# Reading an interface one side chain at a time: a minibinder for SdhE

The target is the FAD assembly factor SdhE from Francisella tularensis subsp. tularensis: MLIKNNDLIFSSVDKIKYSARRGMLELDIILAPYLNNCYMHEDLANKKLFVEFLTSEDSDMFDWLFKGVTPPQRYQQLIDKIIKEKKKFNQTKLK

The starting design is a minibinder of 65 residues: SYEEEMLAKIIDFLVNKEGDKELARKFKNHAGSPFYLRLGIIAFERFLKSGEAEHFVIVIKLLVN

Here is the predicted structure of the unmutated complex.
Amino acid sequence: MLIKNNDLIFSSVDKIKYSARRGMLELDIILAPYLNNCYMHEDLANKKLFVEFLTSEDSDMFDWLFKGVTPPQRYQQLIDKIIKEKKKFNQTKLK
Amino acid sequence: SYEEEMLAKIIDFLVNKEGDKELARKFKNHAGSPFYLRLGIIAFERFLKSGEAEHFVIVIKLLVN
């Protein structure tokens, strides 16, 4: 569970360990702001949706998040929020 | 050291194979942090095994942008 400090997601050894668990490092990096800033505050339905999303193949998630492939409709808002959280985090943390 | 060798290889790849001097400069500036350097090296090692540079370049962009 990524309950630890959201602002340090790229500076934590634990976050590196979680990155390796997906098999694609870019997936772990792009998911981390949502996990750290949003997931625990989501209602139960959205928490379940995210857990369901995580059962997707890494290649499908890669295509949806990075390659412009249209995701299943049920994931579209979730994926938009993941991407927005990553962009927001970059703007406030990195120049 | 291994880290110094890998950083030099990463920078060379970004400049000479990707042709992206700005991305190379950004990563070099971030590589003063052990966290960013280690993640970049992990991504580069995976690229060397797979032969697929796309994942490596995406990781570097995610780290520095």

The site on SdhE is mostly helical. Its hydrophobic side chains include Leu25, Ile29, Ile30, Phe62, Phe66 and Leu94, while Glu26, Lys86, Asn90 and Lys93 supply charged and polar groups. Loops contribute Gly23, Met24 and Lys67.

All structures and effects on binding described here are computed rather than measured, so they may be mistaken. Each mutant carries a single substitution in the incumbent, meaning the best design so far, and is judged against it.

## Helix 3 and the binder's C-terminal end

F35E replaces a phenylalanine in binder helix 3 with glutamate, and predicted affinity increases greatly. The starting design cannot be placed on SdhE with any confidence, whereas this mutant can. Glu35 makes no consistent contact with the target, so the contacts do not explain the gain. Perhaps trading an aromatic ring for a charge removes a sticky patch that encourages competing orientations. The F35E mutant becomes the incumbent.

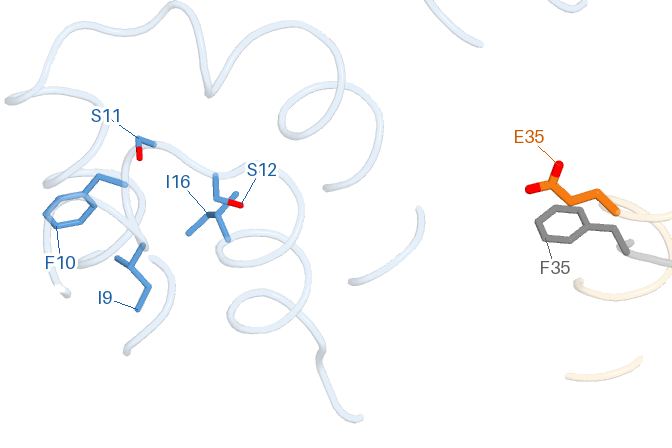
The F35E substitution, with the old side chain in gray, the new one in orange, and target residues Ile9, Phe10, Ser11, Ser12 and Ile16 in blue. In every panel, a dashed line is a polar contact in that particular model; the text follows the consensus of the predictions, so the two can differ.

L62Q, which puts glutamine in place of a leucine in helix 4, is predicted to be strongly deleterious. The binder's Leu62 nestles against target Glu26, Ile29, Ile30, Phe66 and Lys86, and its backbone hydrogen-bonds to Lys86 and Asn90. With glutamine there, no reliable binding mode emerges. The likely reason is that a polar amide gives up its water and gets little back in such a hydrophobic pocket. Leu62 stays.

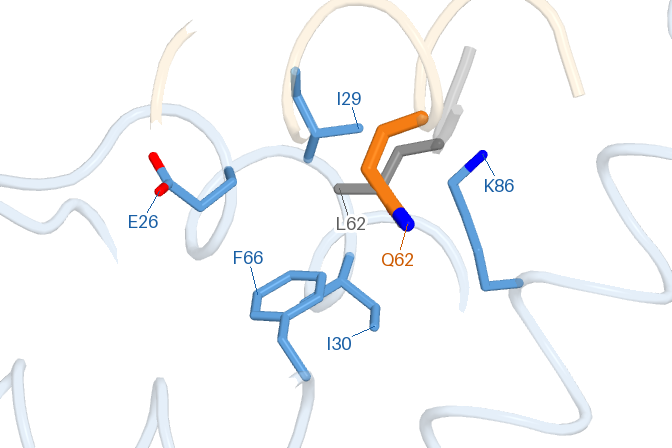
The L62Q substitution with target Glu26, Ile29, Ile30, Phe66 and Lys86.

With N65V, at the binder's C-terminus, predicted binding is reduced. Asn65 only grazes target Asn90, while Val65 forms a backbone hydrogen bond to it. Binder Tyr36 also gains packing against target Leu94, and binder Leu39 against target Leu25 and Ile29. These additions do not account for the decline, a reminder that a busier interface need not be a better one. The incumbent keeps Asn65.

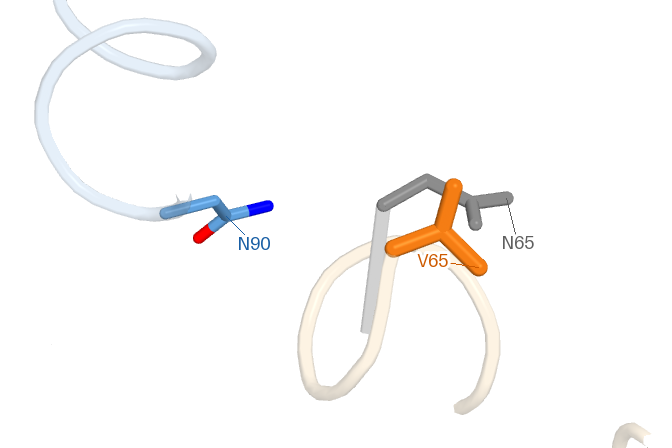
The N65V substitution with target Asn90.

## The polar side chains of helix 4

E54Q turns a glutamate into its uncharged amide, and predicted affinity decreases. Binder Glu54 lies against target Phe62 and forms a salt bridge with target Lys67. Gln54 preserves the packing but offers the lysine a hydrogen bond instead. Elsewhere, binder Glu35 gains a salt bridge to target Lys93, and binder Tyr36 a hydrogen bond to target Asn90. One reading is that a polar group here repays the cost of shedding water better when it is charged, which would not make the salt bridge indispensable. The substitution is dropped.

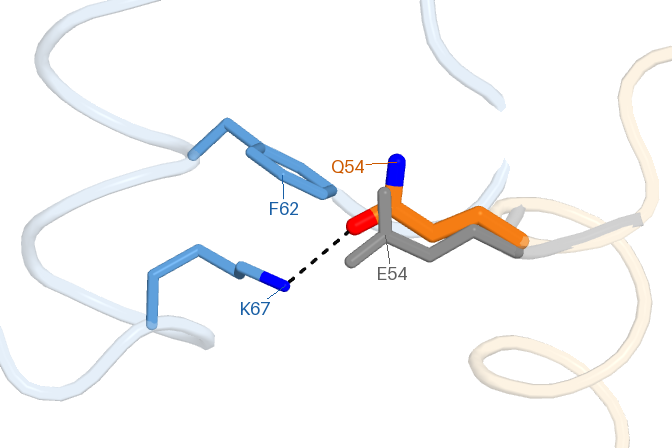
The E54Q substitution with target Phe62 and Lys67.

Next door, H55L swaps histidine for leucine, and predicted binding is sharply reduced. The binder's His55 fits against target Met24, Glu26 and Phe62 and hydrogen-bonds to Glu26. The leucine mutant has no dependable placement on the target. Leucine offers hydrophobic surface but neither a flat ring nor a hydrogen-bonding group, which suggests that packing alone is insufficient here. His55 is retained.

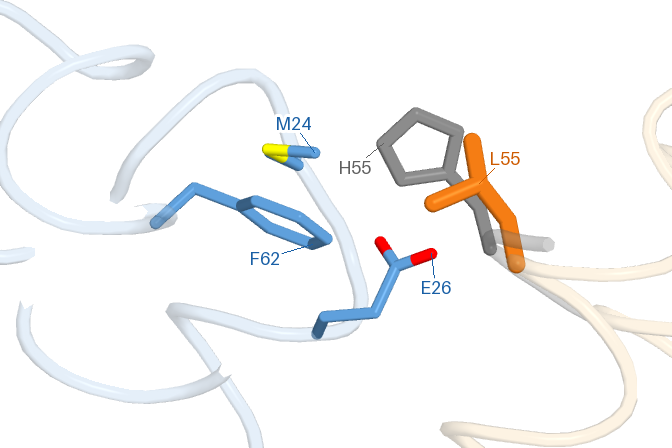
The H55L substitution with target Met24, Glu26 and Phe62.

## Around target Leu25, Glu26 and Ile29

A43G removes a methyl group from helix 3 and is predicted to be neutral. Alanine and glycine alike make only glancing contact with target Leu25. Further away, binder His30 and Tyr36 pick up packing on target Lys95, and binder Glu35 pairs with target Lys93. In exchange, His30 loses its contact with target Leu94, and binder Leu62 its backbone hydrogen bond to target Lys86. With no net advantage, the incumbent stands.

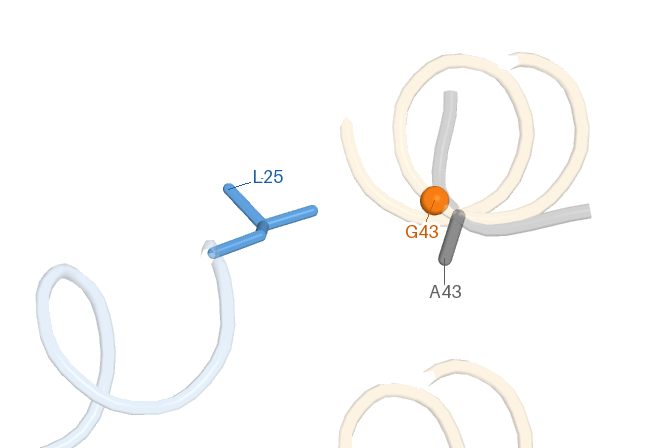
The A43G substitution with target Leu25.

L62W brings tryptophan into helix 4, and predicted affinity decreases steeply. Where leucine settles among target Ile29, Ile30, Phe66 and their neighbors, tryptophan leaves the binder without a convincing docked position. Both side chains are hydrophobic, so the probable trouble is size: the indole may be too large for the pocket. The mutant is set aside.

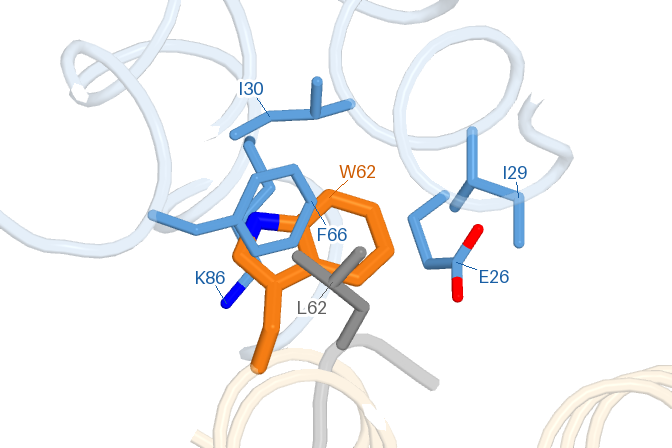
The L62W substitution with target Glu26, Ile29, Ile30, Phe66 and Lys86.

L62I exchanges the same leucine for its isomer and is predicted to be deleterious. Ile62 still touches target Glu26, Ile29, Phe66 and Lys86 and keeps the backbone hydrogen bond to Asn90, but it loses the packing on Ile30 and the backbone bond to Lys86. New contacts from binder Tyr36 to target Phe89 and Asn90, and from binder Leu39 to target Ile29, do not compensate. Isoleucine costs less than glutamine or tryptophan, yet the pocket appears sensitive even to where a side chain branches. Leucine remains.

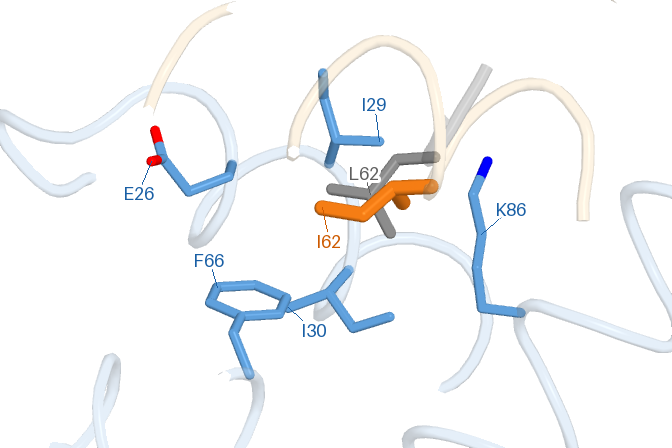
The L62I substitution with target Glu26, Ile29, Ile30, Phe66 and Lys86.

When A43L enlarges the alanine in helix 3, predicted binding is greatly reduced. Ala43 merely brushes target Leu25, which might look like a gap waiting to be filled, but the leucine mutant yields no trustworthy complex. Since glycine is tolerated, there is probably little room here, either against the target or within the binder itself. The incumbent is unchanged.

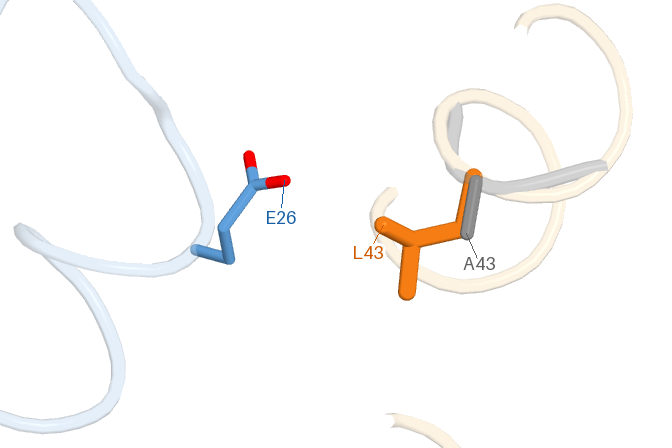
The A43L substitution with target Glu26, the old binder overlaid on the new pose.

H55Y, from histidine to tyrosine, is predicted to be highly deleterious. The arrangement in which binder His55 meets target Met24, Glu26 and Phe62 gives way to an uncertain placement. Tyrosine has a ring and can hydrogen-bond, but its hydroxyl reaches much further than histidine's nitrogens. Taken with H55L, this points to a need for a compact ring with a donor positioned for Glu26. The histidine stays.

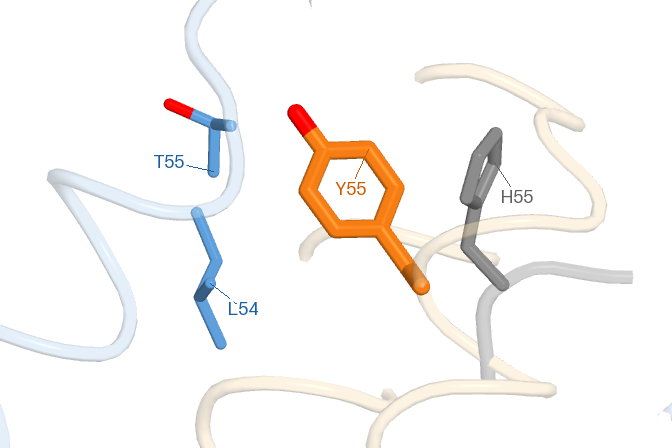
The H55Y substitution with target Leu54 and Thr55, the old binder overlaid on the new pose.

## The flanks of the interface

Y36I replaces a tyrosine in helix 3 with isoleucine, and predicted binding is improved. Tyr36 only skims target Phe89 and Lys93, and Ile36 has no persistent target contact in this mutant, so no new interaction explains the result. Removing a bulky, poorly engaged ring may let the rest of the interface settle. This mutant is the new incumbent, carrying F35E and Y36I.

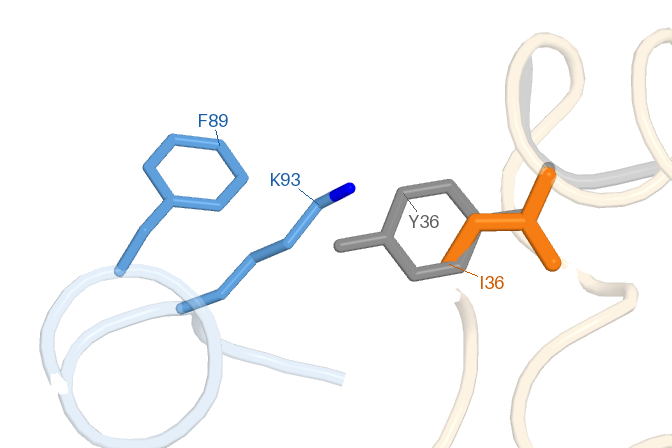
The Y36I substitution with target Phe89 and Lys93.

E54W places tryptophan in helix 4, and predicted affinity decreases markedly. In the current incumbent, Glu54 rests against target Lys67 and forms a salt bridge with it. The tryptophan mutant finds no well-defined way to dock. It loses charge and adds bulk at once, and the large rigid ring may simply not fit beside this target loop. It is not carried forward.

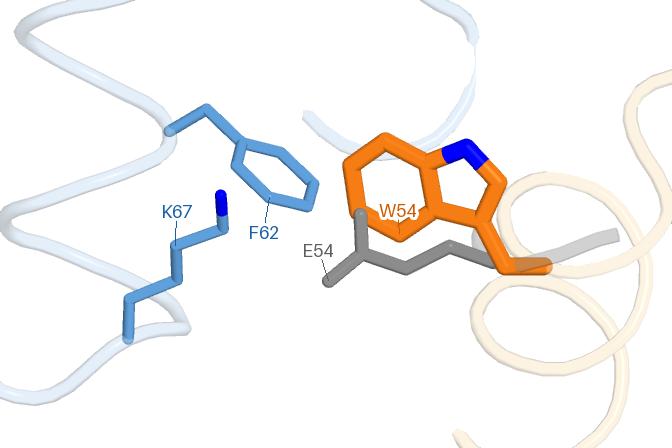
The E54W substitution with target Phe62 and Lys67.

R46F, arginine to phenylalanine in helix 3, is predicted to be strongly deleterious. Binder Arg46 hydrogen-bonds to the backbone of target Gly23, whereas Phe46 has no lasting hold on the target. The mutant gains a backbone hydrogen bond from binder Asn29 to target Lys95 and a salt bridge from binder Glu35 to target Lys93, but these do not rescue it. An exposed loop backbone plausibly calls for a long hydrogen-bond donor, a role phenylalanine cannot fill. Arg46 is kept.

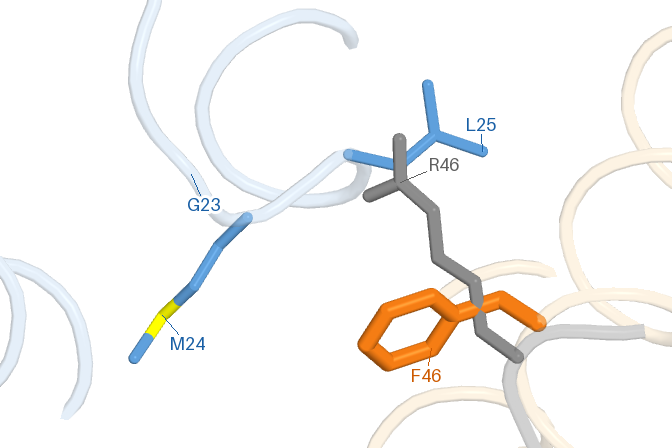
The R46F substitution with target Gly23, Met24 and Leu25.

With E54V, which shortens the helix 4 glutamate to valine, predicted binding is essentially unchanged. The packing and salt bridge with target Lys67 disappear, and Val54 finds no regular partner. Meanwhile binder His30 gains a hydrogen bond to target Lys95, and binder Glu35 packs against target Tyr18 and Lys95. The salt bridge thus seems dispensable, though these distant gains may offset its loss. A small nonpolar residue might avoid both the bulk of tryptophan and the desolvation cost of glutamine. The incumbent retains Glu54.

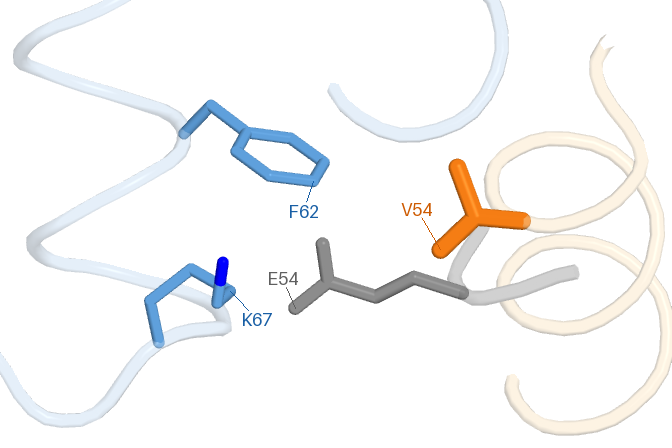
The E54V substitution with target Phe62 and Lys67.

## The binder face opposite Leu25 and Ile29

L63H introduces histidine near the end of helix 4, and predicted binding is severely reduced. Leu63 makes only light contact with target Ile29 and Asn90, yet the mutant cannot be docked reliably. Such slight contacts hardly explain so large an effect. The leucine may support the binder's own fold, or shelter the hydrophobic patch around neighboring Leu62. It stays in place.

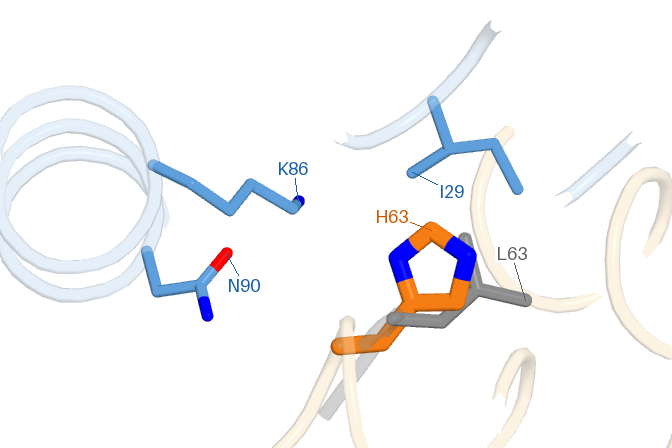
The L63H substitution with target Ile29, Lys86 and Asn90.

L39K changes a helix 3 leucine to lysine, and predicted affinity decreases greatly. Binder Leu39 leans on target Ile29, a pairing of aliphatic side chains, and with lysine the complex is no longer well defined. Pressing a charge against this nonpolar surface is the likely penalty. The incumbent keeps Leu39.

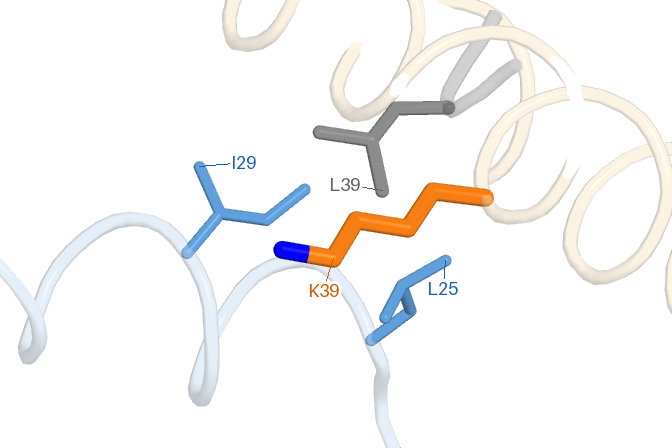
The L39K substitution with target Leu25 and Ile29.

A43G, now made in the incumbent that carries Y36I, is predicted to be beneficial. Position 43 again just grazes target Leu25 with either residue, so the contacts offer no explanation. Losing the methyl group may allow a slightly easier fit, consistent with the result for leucine. The same substitution is neutral alongside Tyr36, so its value may depend on the background, though variation between predictions could also contribute. Gly43 joins Glu35 and Ile36 in the incumbent.

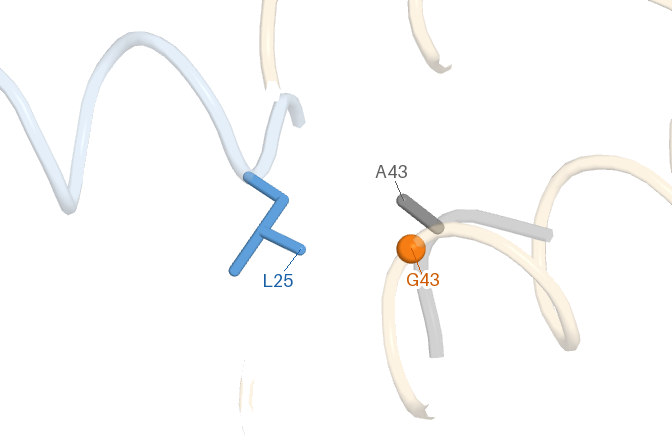
The A43G substitution with target Leu25.

## The loop leading into helix 3

S33D converts a loop serine to aspartate, and predicted affinity increases. Ser33 has only a faint contact with target Leu94, while Asp33 forms a salt bridge with target Lys93. Packing between binder Leu39 and target Ile29, seen in some earlier designs, also registers as a gain. A carboxylate suits this lysine-rich stretch of SdhE, and the new charge pair is the most plausible source of the benefit. The substitution is kept.

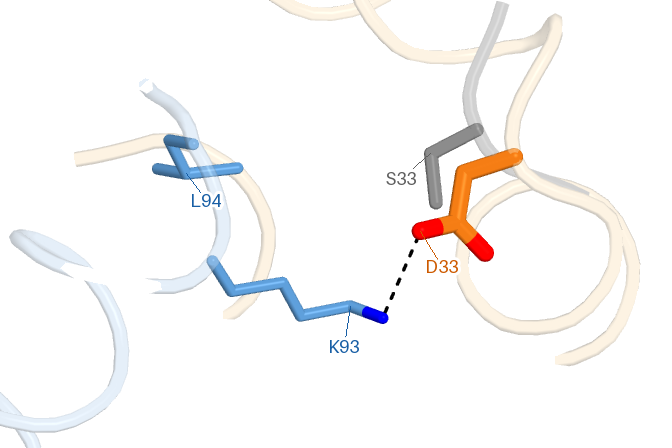
The S33D substitution with target Lys93 and Leu94.

## The whole interface

The best design overall combines S33D, F35E, Y36I and A43G. Its predicted binding is greatly improved over the start, and its interface is modelled with confidence.

Its sequence is: SYEEEMLAKIIDFLVNKEGDKELARKFKNHAGDPEILRLGIIGFERFLKSGEAEHFVIVIKLLVN

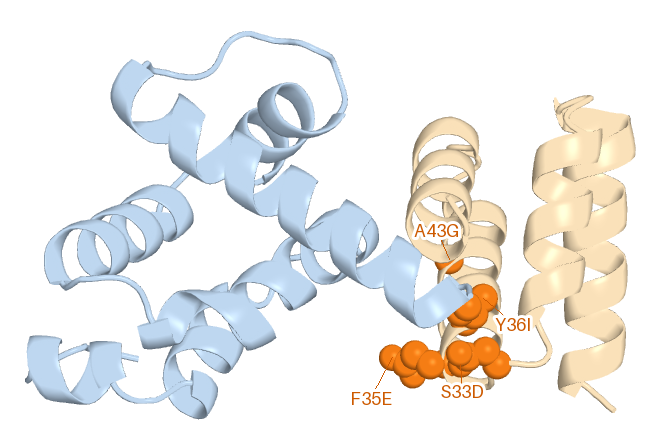
The whole final complex, with the target in pale blue, the binder in pale orange, and side chains that differ from the start as orange spheres.

The predictions favor a binder that presents a closely fitted hydrophobic face to SdhE. On helix 4, Leu62 occupies the pocket lined by target Ile29, Ile30 and Phe66, where leucine outperforms a polar, a larger and a differently branched replacement. His55 supplies a compact ring and a hydrogen bond to target Glu26. Binder Leu39 covers target Ile29, and Leu63 is preferred to histidine despite its light contact. Binder Ile42, Ile58 and Val59 complete the modelled packing over target Leu25, Glu26, Phe62 and Phe66, although no mutant tests them.

Around that center, the predictions favor Arg46 as a long donor to the backbone of target Gly23, an acidic residue at binder position 33 facing target Lys93, and asparagine over valine at position 65. Position 43 does best when very small. Glutamate at 35 and isoleucine at 36 are preferred to the starting aromatics, with Ile36 resting against target Lys93 in the final model. Position 54 accepts either glutamate, paired with target Lys67, or valine, while glutamine fares worse.

The changes they disfavor most are polar or charged groups in place of the leucines at 39, 62 and 63, added bulk at 43, 54, 55 and 62, and hydrophobic replacements for the hydrogen-bonding side chains of Arg46 and His55.